# Tuning a nanobody against a halobacterial output domain

The target was a Halobacterial output domain-containing protein, from Halobacteria.

Target sequence: MPESPHDRSNAGPQAYRTDGYSMISTRVVLVIADETGTEIDALPTLYETINPEALDQLVESATDRAVSVTFEYYNHRITVTGDGEIDVRPV

Starting nanobody, numbered sequentially like the target: QVQLQESGGGLVQAGGSLRLSCAASGRSFSTYNIGWFRQAPGKEREFVATVFPKGGILVYADFVKGRFTLSRDNAKNMVYLQMNSLKPEDTAVYYCGATGGDGFTVLEVDYAYWGQGTQVTVSS

Structure prediction before any mutation:
Amino acid sequence: MPESPHDRSNAGPQAYRTDGYSMISTRVVLVIADETGTEIDALPTLYETINPEALDQLVESATDRAVSVTFEYYNHRITVTGDGEIDVRPV
Amino acid sequence: QVQLQESGGGLVQAGGSLRLSCAASGRSFSTYNIGWFRQAPGKEREFVATVFPKGGILVYADFVKGRFTLSRDNAKNMVYLQMNSLKPEDTAVYYCGATGGDGFTVLEVDYAYWGQGTQVTVSS
């Protein structure tokens, strides 16, 4: 069961998320949009880089295995840890 | 369908470096997940790192993050594991393994093809 009511990260207009229901793949796109000042619908789809469902499943399984996932999207290197932290840096 | 051969193991002092290579032969190298696992005496084989075929996706076990770097050269059918700042607990036989391109997995049971392994020994 999710914890408290939906709370929003600093990811712009998406003011709500539920603990455990916000998908990492969605958060990656939002972080890149915020970092680059690019409208979400102007970004290449994440699917062109990685299957979003596969990324979500891999990160969820990574919580129990102490691993992190790194890939490139929209000229940034993105690292996602099993606890859901997202690090971005320009390539 | 794919044959794997590890190389680059050896004896090094703590703090030293080694570069492991995994040479693949067979068709469709570019479609396989290629990963490194290791097995110390008396322990189960454990995940170290994997590189997925699409998007340059890299997964590292936390215990090796920052010390090991995985890279993939599809033109040469090679995967490399650069190991720096080696510690005695890194002593193990290192295996490269391959699975099909559909799954994103770090689980040993999902890897269908394995090399013979290369011994890495890190002395104090």
């Amino acid at each position: 069961m999710p914890e408290s009511p939906h709370d929003r990260s600093n990811a712009g207009p998406q003011a709500y998320r539920t603990d455990g229901y916000s998908m990492i793949s969605t958060r990656v796109v939002l972080v890149i949009a915020d970092e680059t000042g690019t409208e979400i619908d102007a970004l290449p789809t994440l699917y062109e880089t990685i299957n979003p469902e596969a990324l979500d499943q891999l990160v969820e399984s990574a919580t129990d295995r102490a691993v992190s996932v790194t890939f490139e999207y929209y000229n940034h290197r993105i690292t996602v840890t099993g606890d859901g932290e997202i690090d971005v840096r320009p390539v | 369908q794919v044959q794997l051969q590890e190389s680059g193991g050896g004896l090094v002092q703590a703090g030293g470096s080694l570069r492991l290579s995994c040479a693949a032969s067979g068709r469709s190298f570019s479609t396989y997940n290629i990963g490194w696992f290791r097995q110390a005496p008396g322990k189960e084989r454990e995940f170290v790192a994997t590189v997925f075929p699409k998007g340059g996706i890299l997964v590292y076990a936390d215990f090796v993050k920052g010390r090991f770097t995985l890279s993939r050269d599809n033109a040469k059918n090679m995967v490399y594991l650069q190991m720096n700042s080696l510690k005695p607990e890194d002593t193990a036989v290192y295996y490269c393994g391959a699975t099909g391109g559909d799954g994103f997995t770090v689980l040993e049971v999902d890897y269908a093809y394995w090399g013979q392994g290369t011994q890495v020994t890190v002395s104090s």

Every structure here, and every verdict on whether a swap helped, hurt or preserved binding, came from computation rather than measurement.

## CDR2 and the hydrophobic patch at target I50 and F71

We began in the nanobody's CDR2 with I57L, replacing an isoleucine that rested against target I50 and F71. Predicted affinity held steady, so the starting design remained the current lead. Leucine kept both partners and also reached target L58 and V69, while new hydrogen bonds appeared elsewhere. Notice that a longer list of contacts brought no reward.

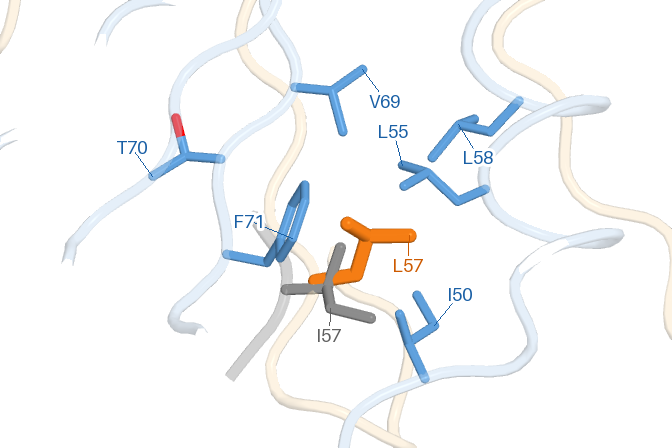
I57L near target I50, L58, V69 and F71, with the old side chain gray, the new one orange and target residues blue. These views use one predicted model apiece and draw its polar contacts as dashes; the text counts only contacts that most of the models share.

Next, I57R put a charge where isoleucine had met target I50 and F71. This variant was less likely to bind, by the model. It had no reliable pose from which to read contacts, but a charged group was probably unwelcome on such an oily patch.

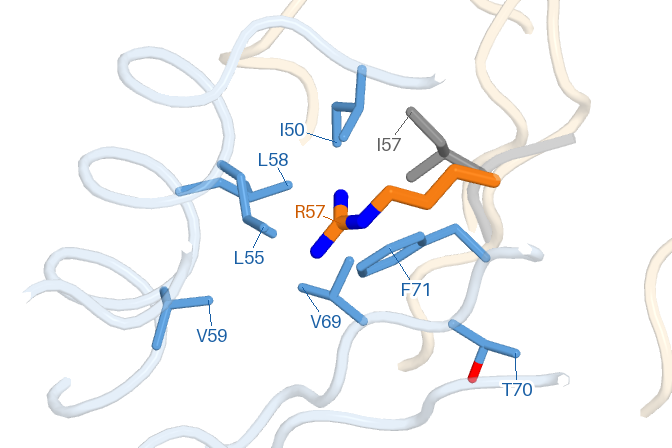
I57R laid onto the earlier design's pose, near target I50, L58, V69 and F71.

I57N offered the same two target residues a small, neutral amide in place of isoleucine. It underperformed in silico. Again the binder could not be placed with confidence, which suggested that polarity was a problem here even without charge.

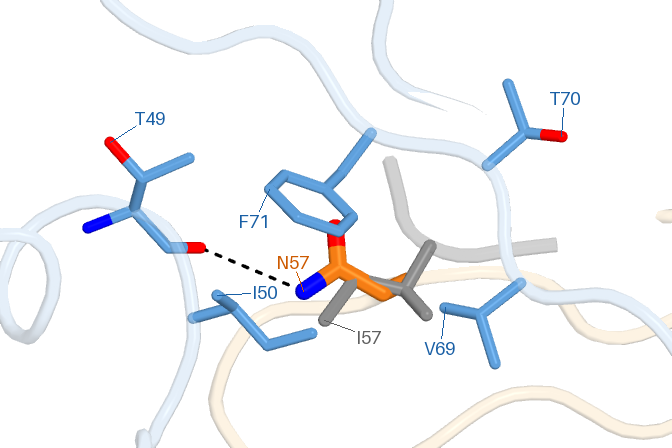
I57N beside target I50, V69, T70 and F71.

## CDR3 along the target's helix and adjoining loop

The fourth round moved to CDR3 with L107Y, at a leucine that leaned on target R65. The modelled interaction was about as strong as before, and the current lead stayed. Tyrosine hydrogen-bonded to the backbone of target S61 instead, perhaps an even trade.

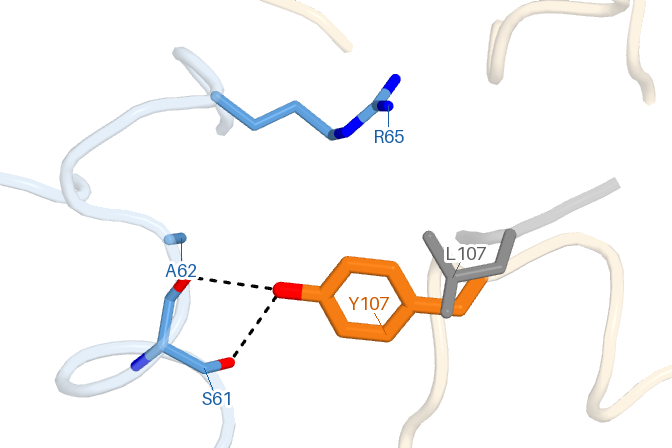
L107Y beside target S61, A62 and R65.

L107W then set a larger ring where leucine had touched target R65. By the score it was a tie, and leucine was retained. Tryptophan also lay against that arginine, its extra surface apparently finding nothing more to do.

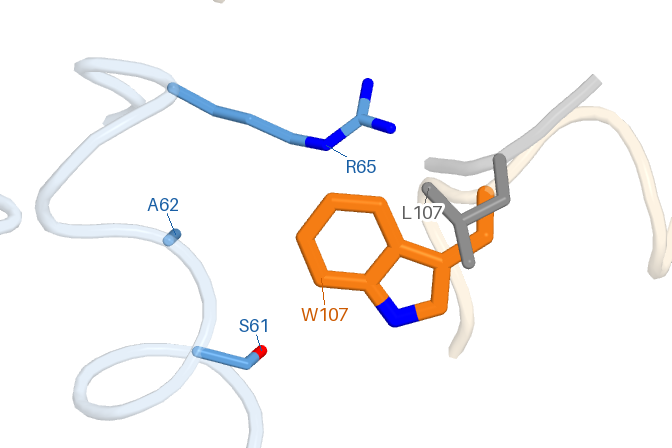
L107W with target S61, A62 and R65.

F104G removed a whole side chain, a phenylalanine that had contacted target I50, A54 and L58. Predicted affinity increased, and this became the current lead. Glycine only grazed target A54, Q57 and L58, but consider the rest of the binder: F52 now reached target I50, and V106 settled against target S61 with a backbone hydrogen bond. The ring may have been holding the loop away from the helix.

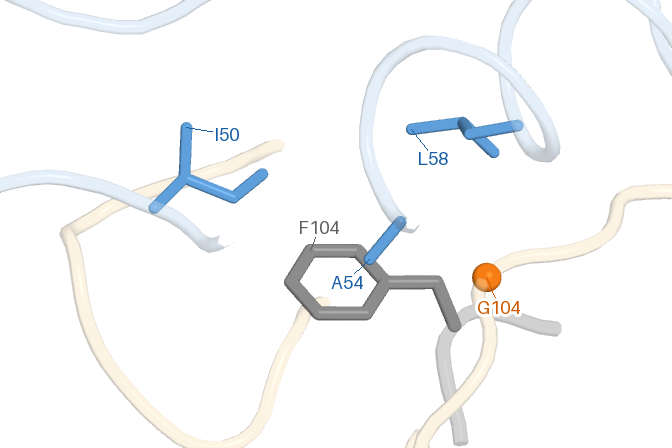
F104G near target I50, A54 and L58.

Next door, T105S took a methyl group from a threonine that lightly brushed target L58 and S61. The variant performed comparably in silico and was not kept. Serine made the same faint contacts, so the methyl seemed dispensable. A new hydrogen bond from binder K54 to the backbone of target Y47 brought no evident benefit.

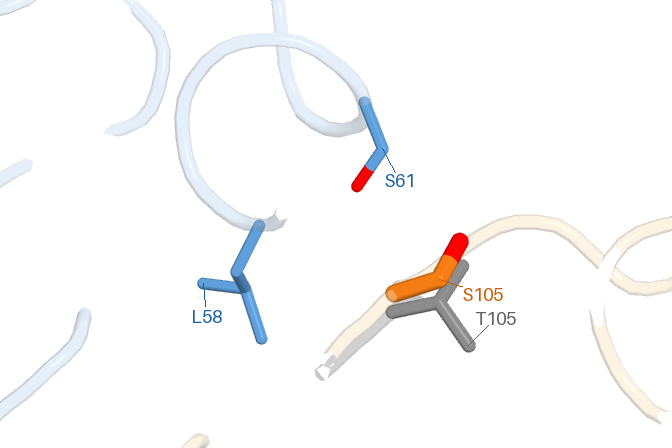
T105S beside target L58 and S61.

## CDR2 beside the target's strand

Round eight was I57V, shortening the isoleucine that sat on target I50 and F71. The result was superior by the score, so valine joined G104 in the current lead. It touched the same two residues, leaving the gain unexplained by contacts. Possibly a smaller hydrophobic group sat more comfortably beside the backbone pairing of binder L58 with target T70.

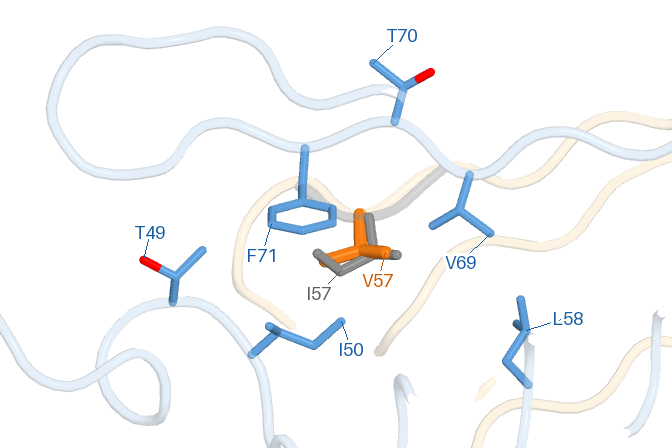
I57V among target I50, L58, V69, T70 and F71.

## CDR3 from target R65 to A54

L107R introduced a positive charge in place of a leucine that by now lay against both target S61 and R65. The modelled interaction got weaker, and the swap was dropped. Arginine scarcely reached either residue, although binder V106 gained a backbone hydrogen bond to target R65. Lost packing, perhaps with repulsion between the arginines, was the likely cost.

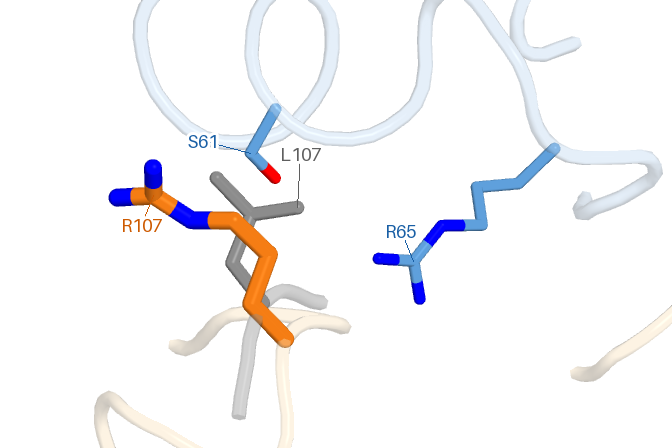
L107R near target S61 and R65.

T105S came up again, now alongside binder V57, with the threonine still skimming target L58 and S61. Predicted affinity was essentially unchanged, and threonine stayed. Serine skimmed the same pair, as one might expect at a peripheral position.

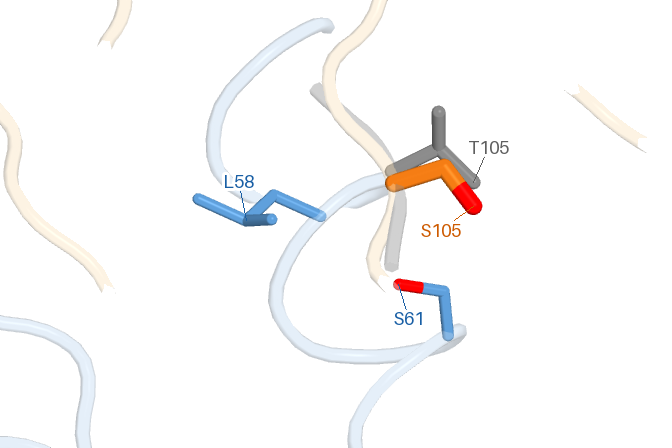
T105S with target L58 and S61.

G103V added a branched side chain to a glycine that had only glancing contact with target Q57. It outperformed the current lead in silico by a wide margin and took its place. Valine itself merely brushed target A54 and Q57. Around it, however, binder D102 met target N51, binder K54 met target I50, and binder F52 shifted from target I50 to L55. Because valine allows fewer backbone shapes than glycine, it may have steadied the loop in a form that suited the helix.

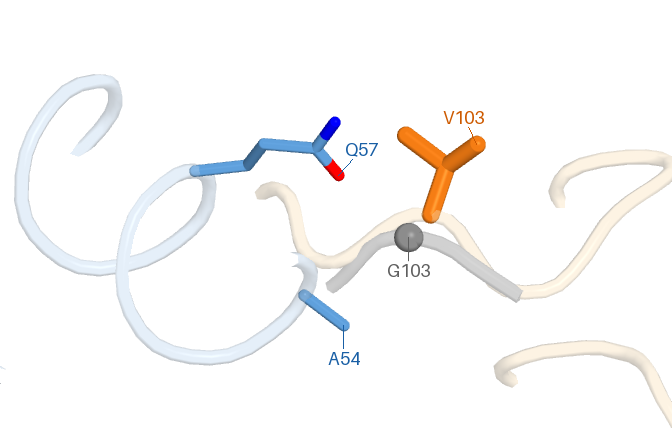
G103V beside target A54 and Q57.

G104F then restored the original phenylalanine. In the current lead, the glycine's backbone hydrogen-bonded to target Q57 and to the backbone of target L58. Predicted affinity decreased sharply, so glycine remained. The ring lay on target A54 and L58, but those hydrogen bonds disappeared. Binder F52 also lost target A54 and L55, and binder K54 lost target I50. As in round six, the likely lesson was that bulk here prevented a close approach.

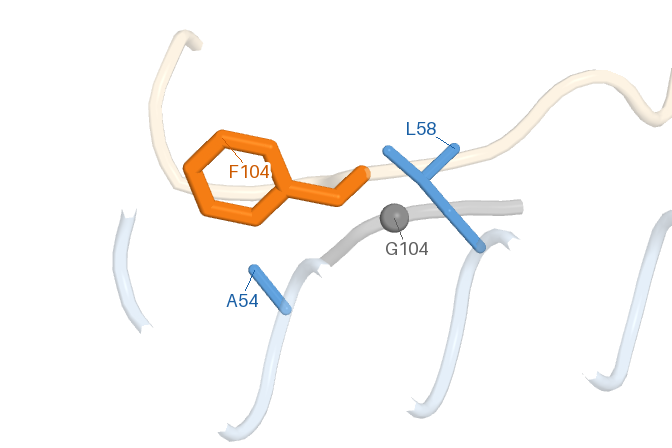
G104F against target A54 and L58.

L107R was tried with binder V103 in place, where the leucine rested on target S61 alone. By the model, this variant was about equally likely to bind, and it was not adopted. Arginine preserved that contact, while binder V106 picked up target R65. Compared with round nine, there was perhaps less packing to lose, so the same swap fared differently in a different background.

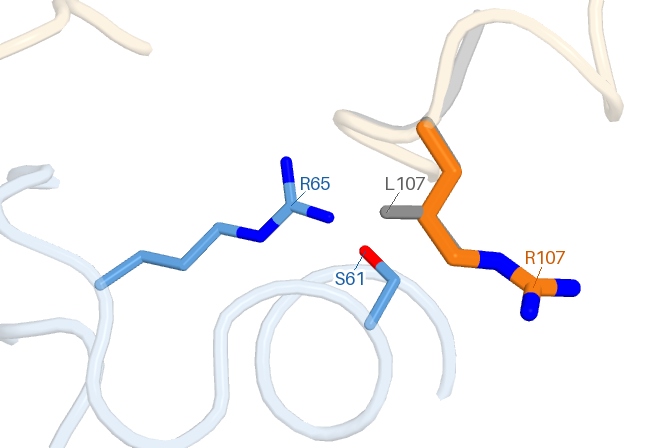
L107R beside target S61 and R65.

T105S was also tested in this loop, where threonine still made only slight contact with target L58 and S61. It came out level by the score, leaving the current lead in place. Serine's contacts were just as slight, again suggesting that the methyl contributed little.

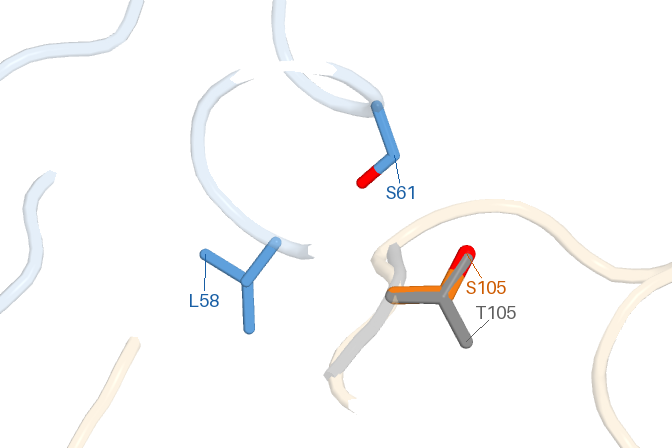
T105S near target L58 and S61.

## The helix face around target L58

In CDR2, F52T put a small polar residue in place of a ring that covered target A54, L55 and L58. The variant was inferior by the score and was set aside. Threonine found no lasting partner. Binder K54 lost target I50, while binder G104 and V106 lost their respective hydrogen bond and packing with target L58. New contacts with target V67 and R65 did not compensate. The ring probably helped seat both loops on the helix.

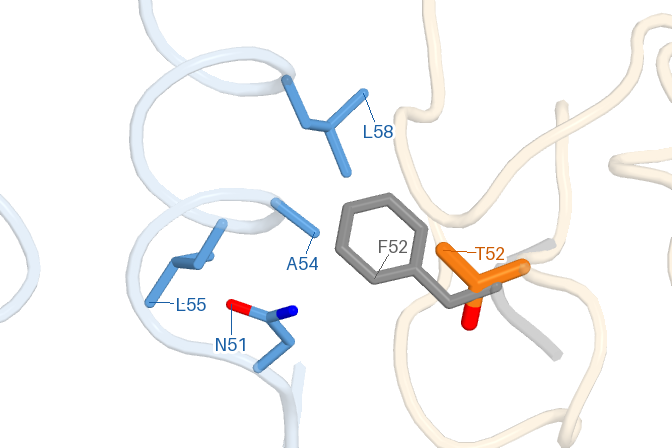
F52T near target N51, A54, L55 and L58.

V106I lengthened a CDR3 valine that nestled against target L58, S61 and A62 and made a backbone hydrogen bond to that serine. The modelled interaction kept roughly the same strength, and valine stayed. Isoleucine preserved all of this and also reached target R65, whose flexible side chain may have offered little extra grip.

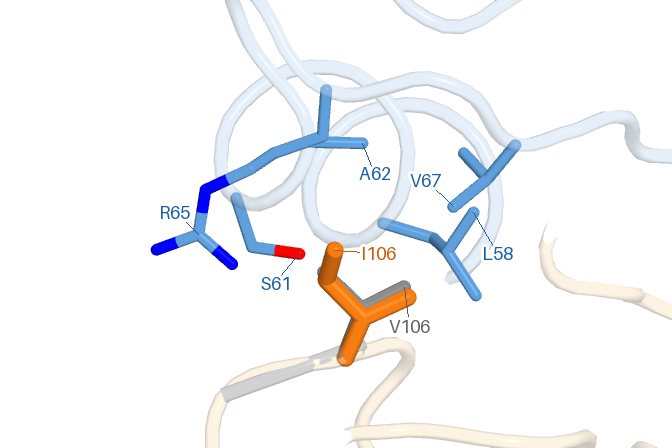
V106I among target L58, S61, A62 and R65.

## The interface as a whole

The best design carried I57V, G103V and F104G. It was far superior to the start by the score, and its interface was predicted with confidence.

Its sequence was: QVQLQESGGGLVQAGGSLRLSCAASGRSFSTYNIGWFRQAPGKEREFVATVFPKGGVLVYADFVKGRFTLSRDNAKNMVYLQMNSLKPEDTAVYYCGATGGDVGTVLEVDYAYWGQGTQVTVSS

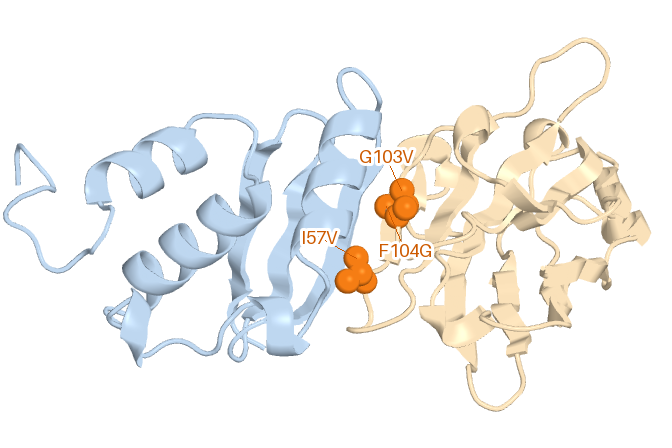
The whole final complex, with the target pale blue, the binder pale orange and the side chains that differ from the start as orange spheres.

So what did this target want? The predictions favored a binder that paired with its strand and covered the neighboring hydrophobic surface. Binder L58, Y60 and D62 made backbone hydrogen bonds with target T70, S68 and A66, respectively, supported by packing from binder F47 and V59, though none of these positions was varied. Binder position 57 did best with a compact hydrophobic side chain against target I50 and F71, and position 52 with its aromatic ring on the helix.

In CDR3, the predictions favored valine at 103 and glycine at 104, a combination that brought the backbone within hydrogen-bonding reach of the helix. Valine and isoleucine served equally at 106, as did threonine and serine at 105, and aromatic rings at 107 added nothing. The things to avoid, by the model, were polar or charged residues at 57, a small polar residue at 52, a bulky ring at 104, and arginine at 107 where it displaced packing against target R65.